# Edits to a minibinder against the tyrosine recombinase XerD

The target was the bacterial tyrosine recombinase XerD.

Target sequence: MTDYLFGNFTFQNLGLLITLYTGMRIGEVSALKWYDVDLVEGVFHVDATIQRIYFFDEEEGKKRTKVIMDSAKTINSTRDIPISKKLLPILKSVKKVVNDDFFVLSNGPKPIEPRTYRNYYKKVLDKLNIRRIKFHGLRHTFATYLIEGGADVKTTSVLLGHSKTSITMDIYVHPNMQQKRSAIDKFLK

Starting minibinder: MTLYERVMEFLEERKDNPFARVVMRRARKIEKIAEEKGMSEEEFDEKIIDLFWIFLTELEDEEEED

Computed backbone of the complex, before any changes:
């Protein structure tokens, strides 16, 4: 798949490459803007996500409707992810000619919604005659690379944007091992 | 059962998930290193818990995307 994506440039194919090398969630890559591609610091700034829930706001065109409303508990996953050496050349070339305020996936003022982008991903898999893998599988591929490459577990967790919001409701603060054991015992028989 | 054994049993029940198998492989590698270096039980359990935390968080995220 990566050889196809590098050899067949579209902004949507670039988005799949970015996902493979960063492990971003589908909503995070859908929300990624060119401003978030920081070639000076050599990082992606991951600080927004898009979900299907619309909040109608007619005032502000830039930050209004594509940010989570009722289920917006996932923003706590802000992080910087290093730009891989394999992505850097293509990003340097493309960023010379893009508008910083545009979304990366559309290269325009409107995002591509996660459902639409998931369907695009499925079409790429079908074109390449590749087995069905959920979009989240790209993120697991990134996580697998880190884990099998010997990356520190805490660094892996940070790069994946693991927050304390959902699993940590009972263990809101993880200052010591006993609290971690208690949380895990909830899942172990 | 030890913490390690409980974690491995949980992962084995979910081995259809390819990521569970990756986590199991890493856990076995940590266990081998722990034996070779004489790692304390507390340090070993810490590493296993931190690794298992990654799996649990990814499992929850995957369910939310569906």
């Amino acid at each position: 798949m990566t050889d196809y994506l590098f050899g067949n440039f579209t902004f949507q194919n670039l988005g799949l490459l970015i996902t493979l090398y960063t492990g971003m969630r589908i909503g995070e890559v859908s929300a990624l803007k060119w401003y978030d591609v920081d070639l000076v610091e050599g990082v992606f700034h991951v600080d927004a996500t898009i979900q299907r829930i619309y909040f109608f706001d007619e005032e502000e065109g830039k930050k209004r409707t594509k940010v989570i409303m009722d289920s917006a508990k996932t923003i706590n996953s802000t992080r910087d992810i290093p730009i891989s050496k394999k992505l850097l050349p293509i990003l340097k070339s493309v960023k010379k000619v893009v508008n910083d305020d545009f979304f990366v996936l559309s290269n325009g003022p409107k995002p591509i919604e996660p459902r639409t982008y998931r369907n695009y991903y499925k079409k790429v898999l079908d074109k390449l005659n590749i087995r069905r893998i959920k979009f989240h599988g790209l993120r697991h591929t990134f996580a697998t690379y880190l884990i099998e490459g010997g990356a520190d577990v805490k660094t892996t967790s940070v790069l994946l944007g693991h927050s304390k919001t959902s699993i940590t409701m009972d263990i809101y603060v993880h200052p010591n091992m006993q609290q971690k054991r208690s949380a895990i015992d909830k899942f172990l028989k | 059962m030890t913490l390690y054994e409980r974690v491995m049993e949980f992962l084995e029940e979910r081995k259809d998930n390819p990521f569970a198998r990756v986590v199991m492989r890493r856990a076995r590698k940590i266990e081998k290193i722990a034996e070779e270096k004489g790692m304390s039980e507390e340090e070993f359990d810490e590493k296993i818990i931190d690794l298992f935390w990654i799996f649990l968080t990814e499992l929850e995220d995957e369910e939310e995307e569906d």

All structures and effects reported here came from computational prediction, not from measurement.

## Round 1: Glu58Met

Glu58Met, in the binder's third helix, was computed to be strongly favorable. The glutamate had formed a salt bridge with target Arg139 and hydrogen bonds with His136, His140 and His162. Methionine lay against Arg139, His140 and Leu160, newly reached Ala143, and bonded to His136 through its backbone. This partly nonpolar site probably suited a flexible hydrophobic chain better than a charge that is costly to bury. The edit was carried forward.

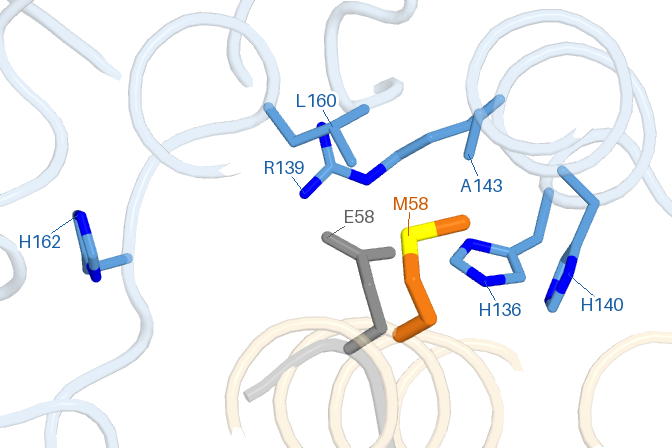
Glu58Met near target His136, Arg139, His140, Ala143 and Leu160, with the old side chain gray, the new one orange and target residues blue. Dashes in these pictures mark polar contacts in a single prediction; the text goes by what most predictions agree on, which may be fewer bonds.

## Round 2: Glu42Asp and Asp50Ile

Together, Glu42Asp and Asp50Ile were expected to enhance affinity. Both lay in helix 3, where the parent's side chains had only grazed the target. Asp42 settled against target Met177 and formed a salt bridge with Arg181, while Ile50 rested on Val153, Lys154 and Ile171. Either the charge pair or the added hydrophobic contact could have supplied the gain, and both edits were kept.

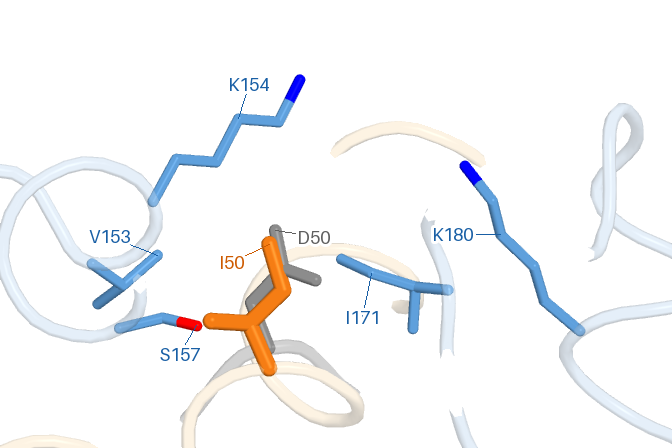
Asp50Ile beside target Val153, Lys154 and Ile171.

## Round 3: Thr57Met

The calculation strongly disfavored Thr57Met in helix 3. Threonine had touched target His162, and methionine extended that contact to Leu160. Elsewhere, however, binder Arg6 and Val7 lost target Leu188, and binder Asp42 lost Met177. The longer side chain may have shifted the binder's seating, at a cost exceeding any local gain. The parent was retained.

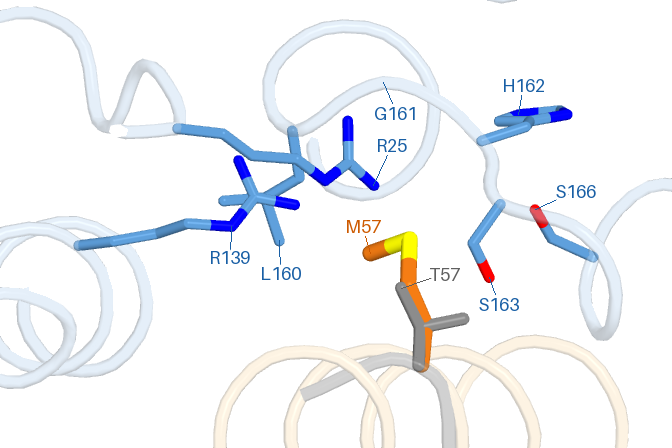
Thr57Met near target Leu160 and His162.

## Round 4: Lys29Arg and Asp61Glu

Combining Lys29Arg with Asp61Glu gave a poorer predicted binder. In helix 2, Arg29 hydrogen-bonded to the backbone of target Glu148, whereas lysine had lacked a stable partner. In helix 3, Glu61 preserved the aspartate's salt bridges to target Arg25 and Arg139. Farther away, binder Asp42 lost Met177 and Arg181. This round could not apportion the decline, and neither edit was kept.

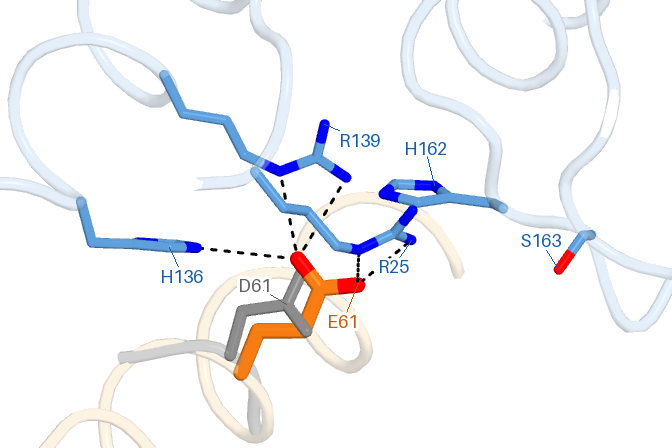
Asp61Glu with target Arg25, His136 and Arg139.

## Round 5: Glu65Gly

Glu65Gly, in the binder's C-terminal tail, was expected to reduce affinity sharply. Glutamate had made a salt bridge with target Arg118 and hydrogen bonds to the backbone of Phe135 and His136. Glycine offered only a backbone hydrogen bond to Arg118. Removing the carboxylate and adding flexibility probably released an anchor at this end of the interface, and the parent stood.

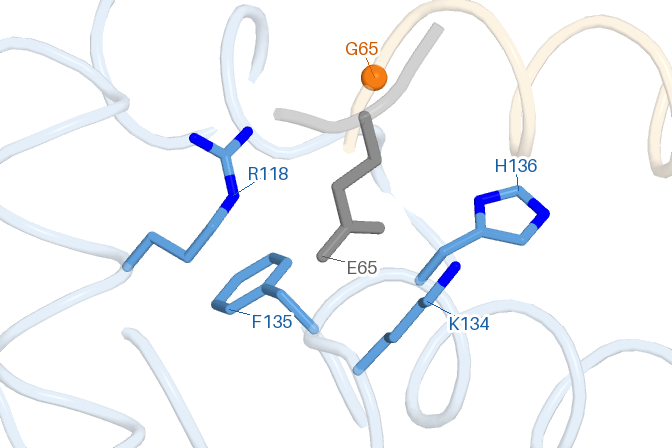
Glu65Gly beside target Arg118, Phe135 and His136.

## Round 6: Phe10Tyr, Trp53Glu and Thr57Met

The combination of Phe10Tyr, Trp53Glu and Thr57Met was computed to be unfavorable. In helix 1, Tyr10 lost the phenylalanine's contact with target Leu188. Trp53, in helix 3, had spread across target His162, Ser166 and Met169 through Tyr172, whereas glutamate touched only Ile167. Met57 added Leu160 and Ser163. Lost aromatic contact was a plausible cost, although the contacts did not explain why the decline was milder than with Thr57Met alone. All three edits were dropped.

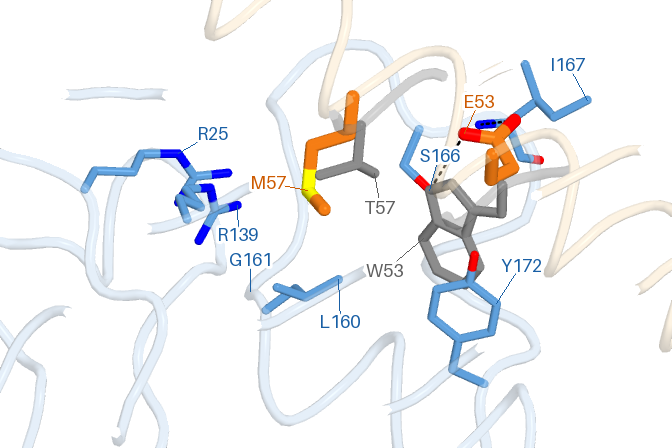
Trp53Glu and Thr57Met near target Leu160, Ser166, Ile167 and Tyr172.

## Round 7: Arg6Leu, Glu13Ala and Leu56Pro

Arg6Leu, Glu13Ala and Leu56Pro together produced a far poorer predicted binder. The complex could not be modelled reliably, so the new contacts were unknown. In the parent's first helix, Arg6 had paired with target Asp185 and touched Leu188, while Glu13 had no lasting contact. Leu56 had rested on target Met169 and Phe187. Proline, lacking a backbone NH, may have distorted helix 3, but its effect was not isolated. The parent was unchanged.

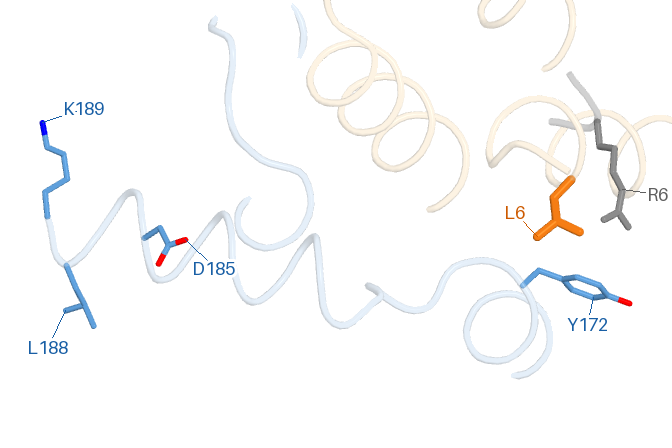
Arg6Leu near target Asp185 and Leu188.

## Round 8: Arg6Leu, Ile49Met and Asp61Ser

The set of Arg6Leu, Ile49Met and Asp61Ser was expected to hurt considerably. Leu6 lost target Asp185 and Leu188. In helix 3, Ile49 had lain against target Lys180, Arg181 and Ile184, but methionine merely brushed Met169. Neutral Ser61 gave up the salt bridges to target Arg25 and Arg139. With widely separated sites weakened at once, no single edit could be blamed, and none was adopted.

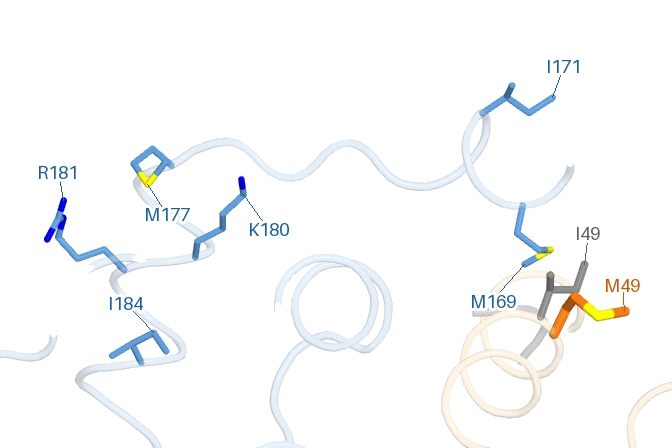
Ile49Met among target Met169, Lys180, Arg181 and Ile184.

## Round 9: Thr57Met and Glu62Tyr

Pairing Thr57Met with Glu62Tyr was strongly disfavored by the calculation. Met57 reached target Leu160 and Ser163 as well as His162, and Tyr62, at the end of helix 3, exchanged target His136 for Lys134. Binder Arg6 and Val7 again lost Leu188. Because Thr57Met alone had been similarly costly, the result revealed little about tyrosine. The parent was kept.

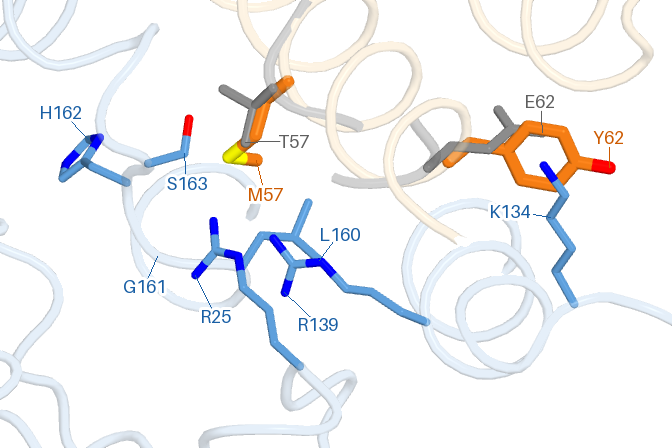
Thr57Met and Glu62Tyr near target Lys134, Leu160, His162 and Ser163.

## Round 10: Phe52Asn

Phe52Asn in helix 3 was expected to reduce affinity. The phenyl ring had nestled among target Met169, Ile184, Phe187 and Leu188, while asparagine held no consistent contact. Binder Leu3 and Arg6 also lost their partners in this region. A small polar amide apparently could not fill the hydrophobic patch, and the edit was discarded.

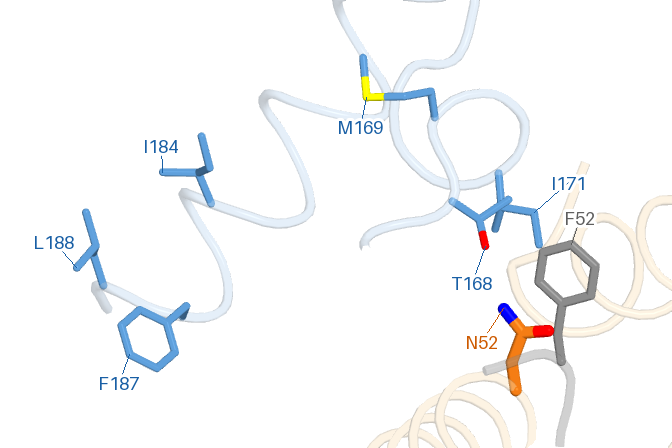
Phe52Asn facing target Met169, Ile184, Phe187 and Leu188.

## Round 11: Pro18Ser, Lys29Arg and Lys47Gln

Pro18Ser, Lys29Arg and Lys47Gln jointly gave a better predicted binder. Position 18, in helix 2, stayed clear of the target, and Gln47, in helix 3, kept the lysine's contact with target Val153. Arg29 gained hydrogen bonds to the backbone of target Ile147 and Glu148, while binder Arg26 gained bonds to that of Ile147 and Ala151. Arginine is well suited to capping the exposed carbonyls at a helix end, which may have contributed, though no edit was tested alone. This design became the parent.

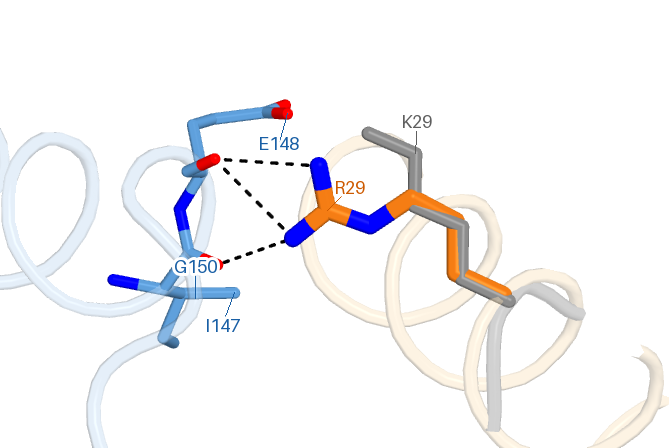
Lys29Arg beside target Ile147, Glu148 and Gly150.

## Round 12: Ile50Trp and Glu60Ile

Ile50Trp with Glu60Ile, both in helix 3, was computed to be unfavorable. Trp50 kept target Val153 and Lys154 but traded Ile171 for Ser157 and Tyr172. Ile60 stayed against target Ser163 and Thr165, yet could not make the glutamate's hydrogen bonds to them. Either excess bulk at position 50 or unsatisfied target hydroxyls might have been responsible. Neither edit was retained.

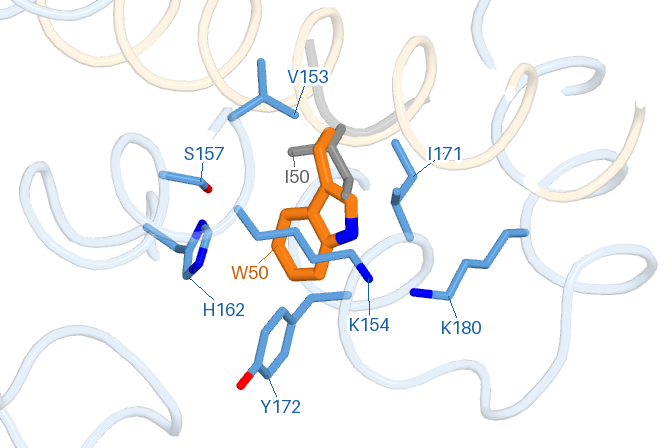
Ile50Trp among target Val153, Lys154, Ser157, Ile171 and Tyr172.

## Round 13: Asp61Glu

On its own, Asp61Glu was expected to hurt. Like aspartate, glutamate touched target His136 and formed salt bridges with target Arg25 and Arg139, so local contacts did not explain the decline. At the other end of helix 3, binder Asp42 and Asp45 lost their bridges to Arg181 and Glu46 lost Lys180, although Asp42 picked up Lys180. The extra methylene may have nudged the helix, and could also have accounted for round 4. Aspartate remained.

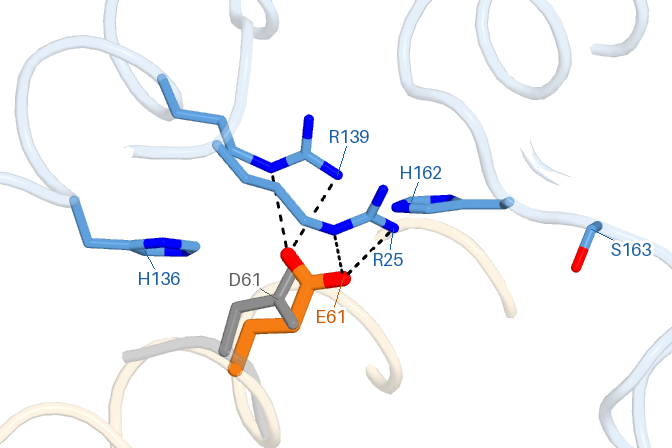
Asp61Glu next to target Arg25, His136 and Arg139.

## Round 14: Arg6Ile

The calculation disfavored Arg6Ile. Arginine had linked helix 1 to target Asp185 by a salt bridge while lying against Leu188, and isoleucine maintained neither contact. Helix 3 also lost salt bridges to target Lys180 and Arg181. Together with the disengaged leucine of round 8, this suggested that the position needed reach and positive charge more than hydrophobicity. The parent was retained.

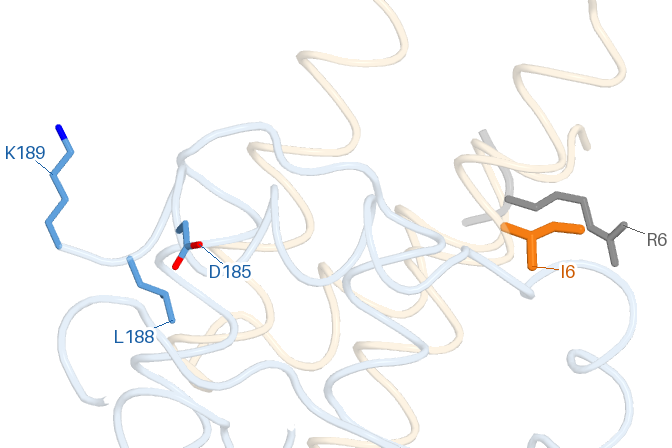
Arg6Ile beside target Asp185 and Leu188.

## Round 15: Arg29Leu and Asp42Gln

A large drop in affinity was expected from Arg29Leu with Asp42Gln. Leu29, whose side chain cannot donate hydrogen bonds, lost target Ile147 and Glu148. Uncharged Gln42 lost the salt bridge to target Arg181 and only skimmed Met177. Each edit removed a polar interaction acquired in an earlier round, but their shares of the loss were unresolved. Both were set aside.

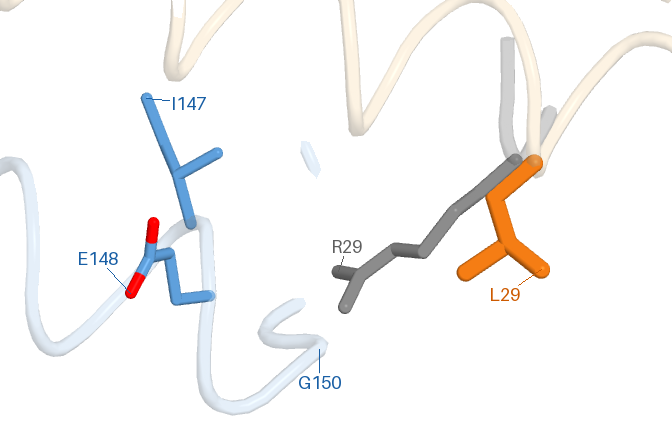
Arg29Leu near target Ile147 and Glu148.

## Round 16: Glu41Asp, Gln47Glu and Glu60Pro

The helix 3 edits Glu41Asp, Gln47Glu and Glu60Pro were together computed to be highly unfavorable. Asp41 lost a marginal contact with target Arg181. Glu47 gave up Val153 and placed a negative charge near target Asp152. Pro60 lost the hydrogen bonds to target Ser163 and Thr165 and may have disturbed the helix. Repulsion, lost bonds and backbone strain were all plausible causes, and the parent stayed in place.

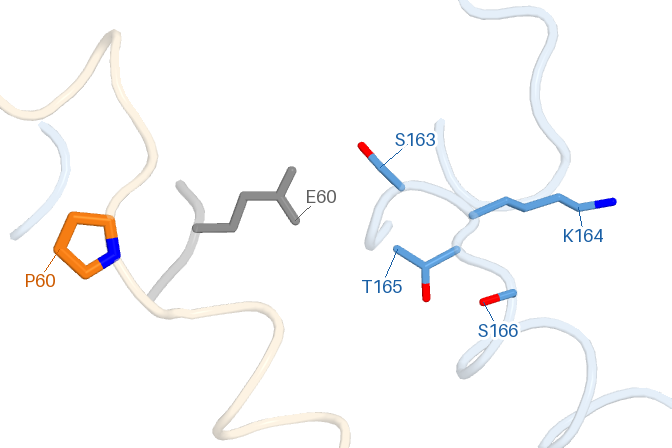
Glu60Pro beside target Ser163 and Thr165.

## Round 17: Ile50Arg and Glu62Tyr

Ile50Arg combined with Glu62Tyr yielded a much poorer predicted binder. Arg50 gained a hydrogen bond to target Ser157, but lost Ile171 and brought positive charge close to Lys154 and Lys180. Tyr62 kept target His136 and added Lys134, while binder Trp53 lost Met169. Charge repulsion was a likely contributor, although a cost from tyrosine could not be excluded. Neither edit was carried forward.

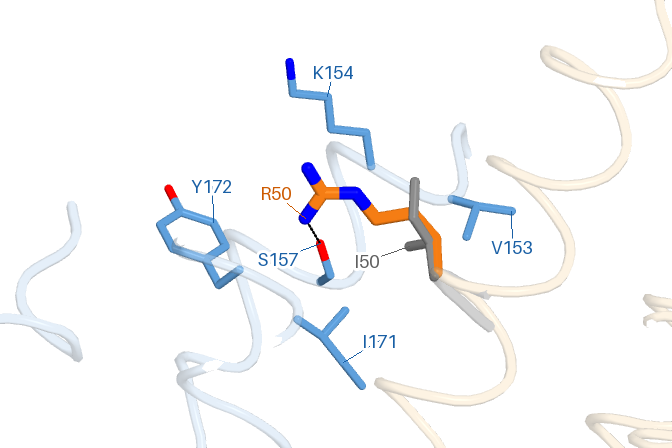
Ile50Arg among target Val153, Lys154, Ser157 and Ile171.

## The resulting design

The best design came from round 11 and carried Pro18Ser, Lys29Arg, Glu42Asp, Lys47Gln, Asp50Ile and Glu58Met. It was a far better predicted binder than the starting design, and its interface was modelled with confidence.

Final sequence: MTLYERVMEFLEERKDNSFARVVMRRARRIEKIAEEKGMSEDEFDEQIIILFWIFLTMLEDEEEED

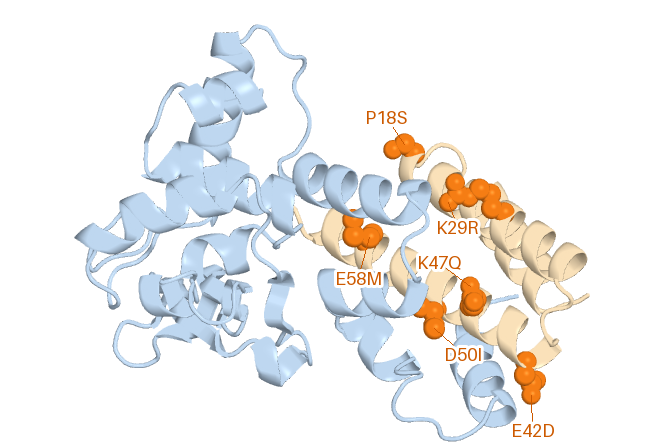
The whole final complex, with the target pale blue, the binder pale orange and side chains that differ from the start as orange spheres.

## What the predictions favored against XerD

The predictions favored a hydrophobic face along binder helix 3. The clearest single-edit evidence supported methionine at 58, against target Ala143 and Leu160, and phenylalanine at 52, against Met169, Phe187 and Leu188. Ile49, Ile50, Trp53 and Leu56 completed this face, though they were changed only alongside other positions.

Around it, the calculations preferred matched charges: binder Arg6 opposite target Asp185, the short Asp61 between target Arg25 and Arg139, and Glu65 beside target Arg118. Combined edits gave less direct support for Asp42 at target Arg181, Glu60 at Ser163 and Thr165, and Arg29 at the backbone of Ile147 and Glu148.

The changes to avoid, by these predictions, were lengthening Thr57 to methionine or Asp61 to glutamate, and stripping the charge from position 6 or 65. Prolines within helix 3, an acid at 47, and arginine or tryptophan at 50 appeared only in disfavored combinations. Extra local contact did not ensure a gain, and often coincided with losses elsewhere along the interface.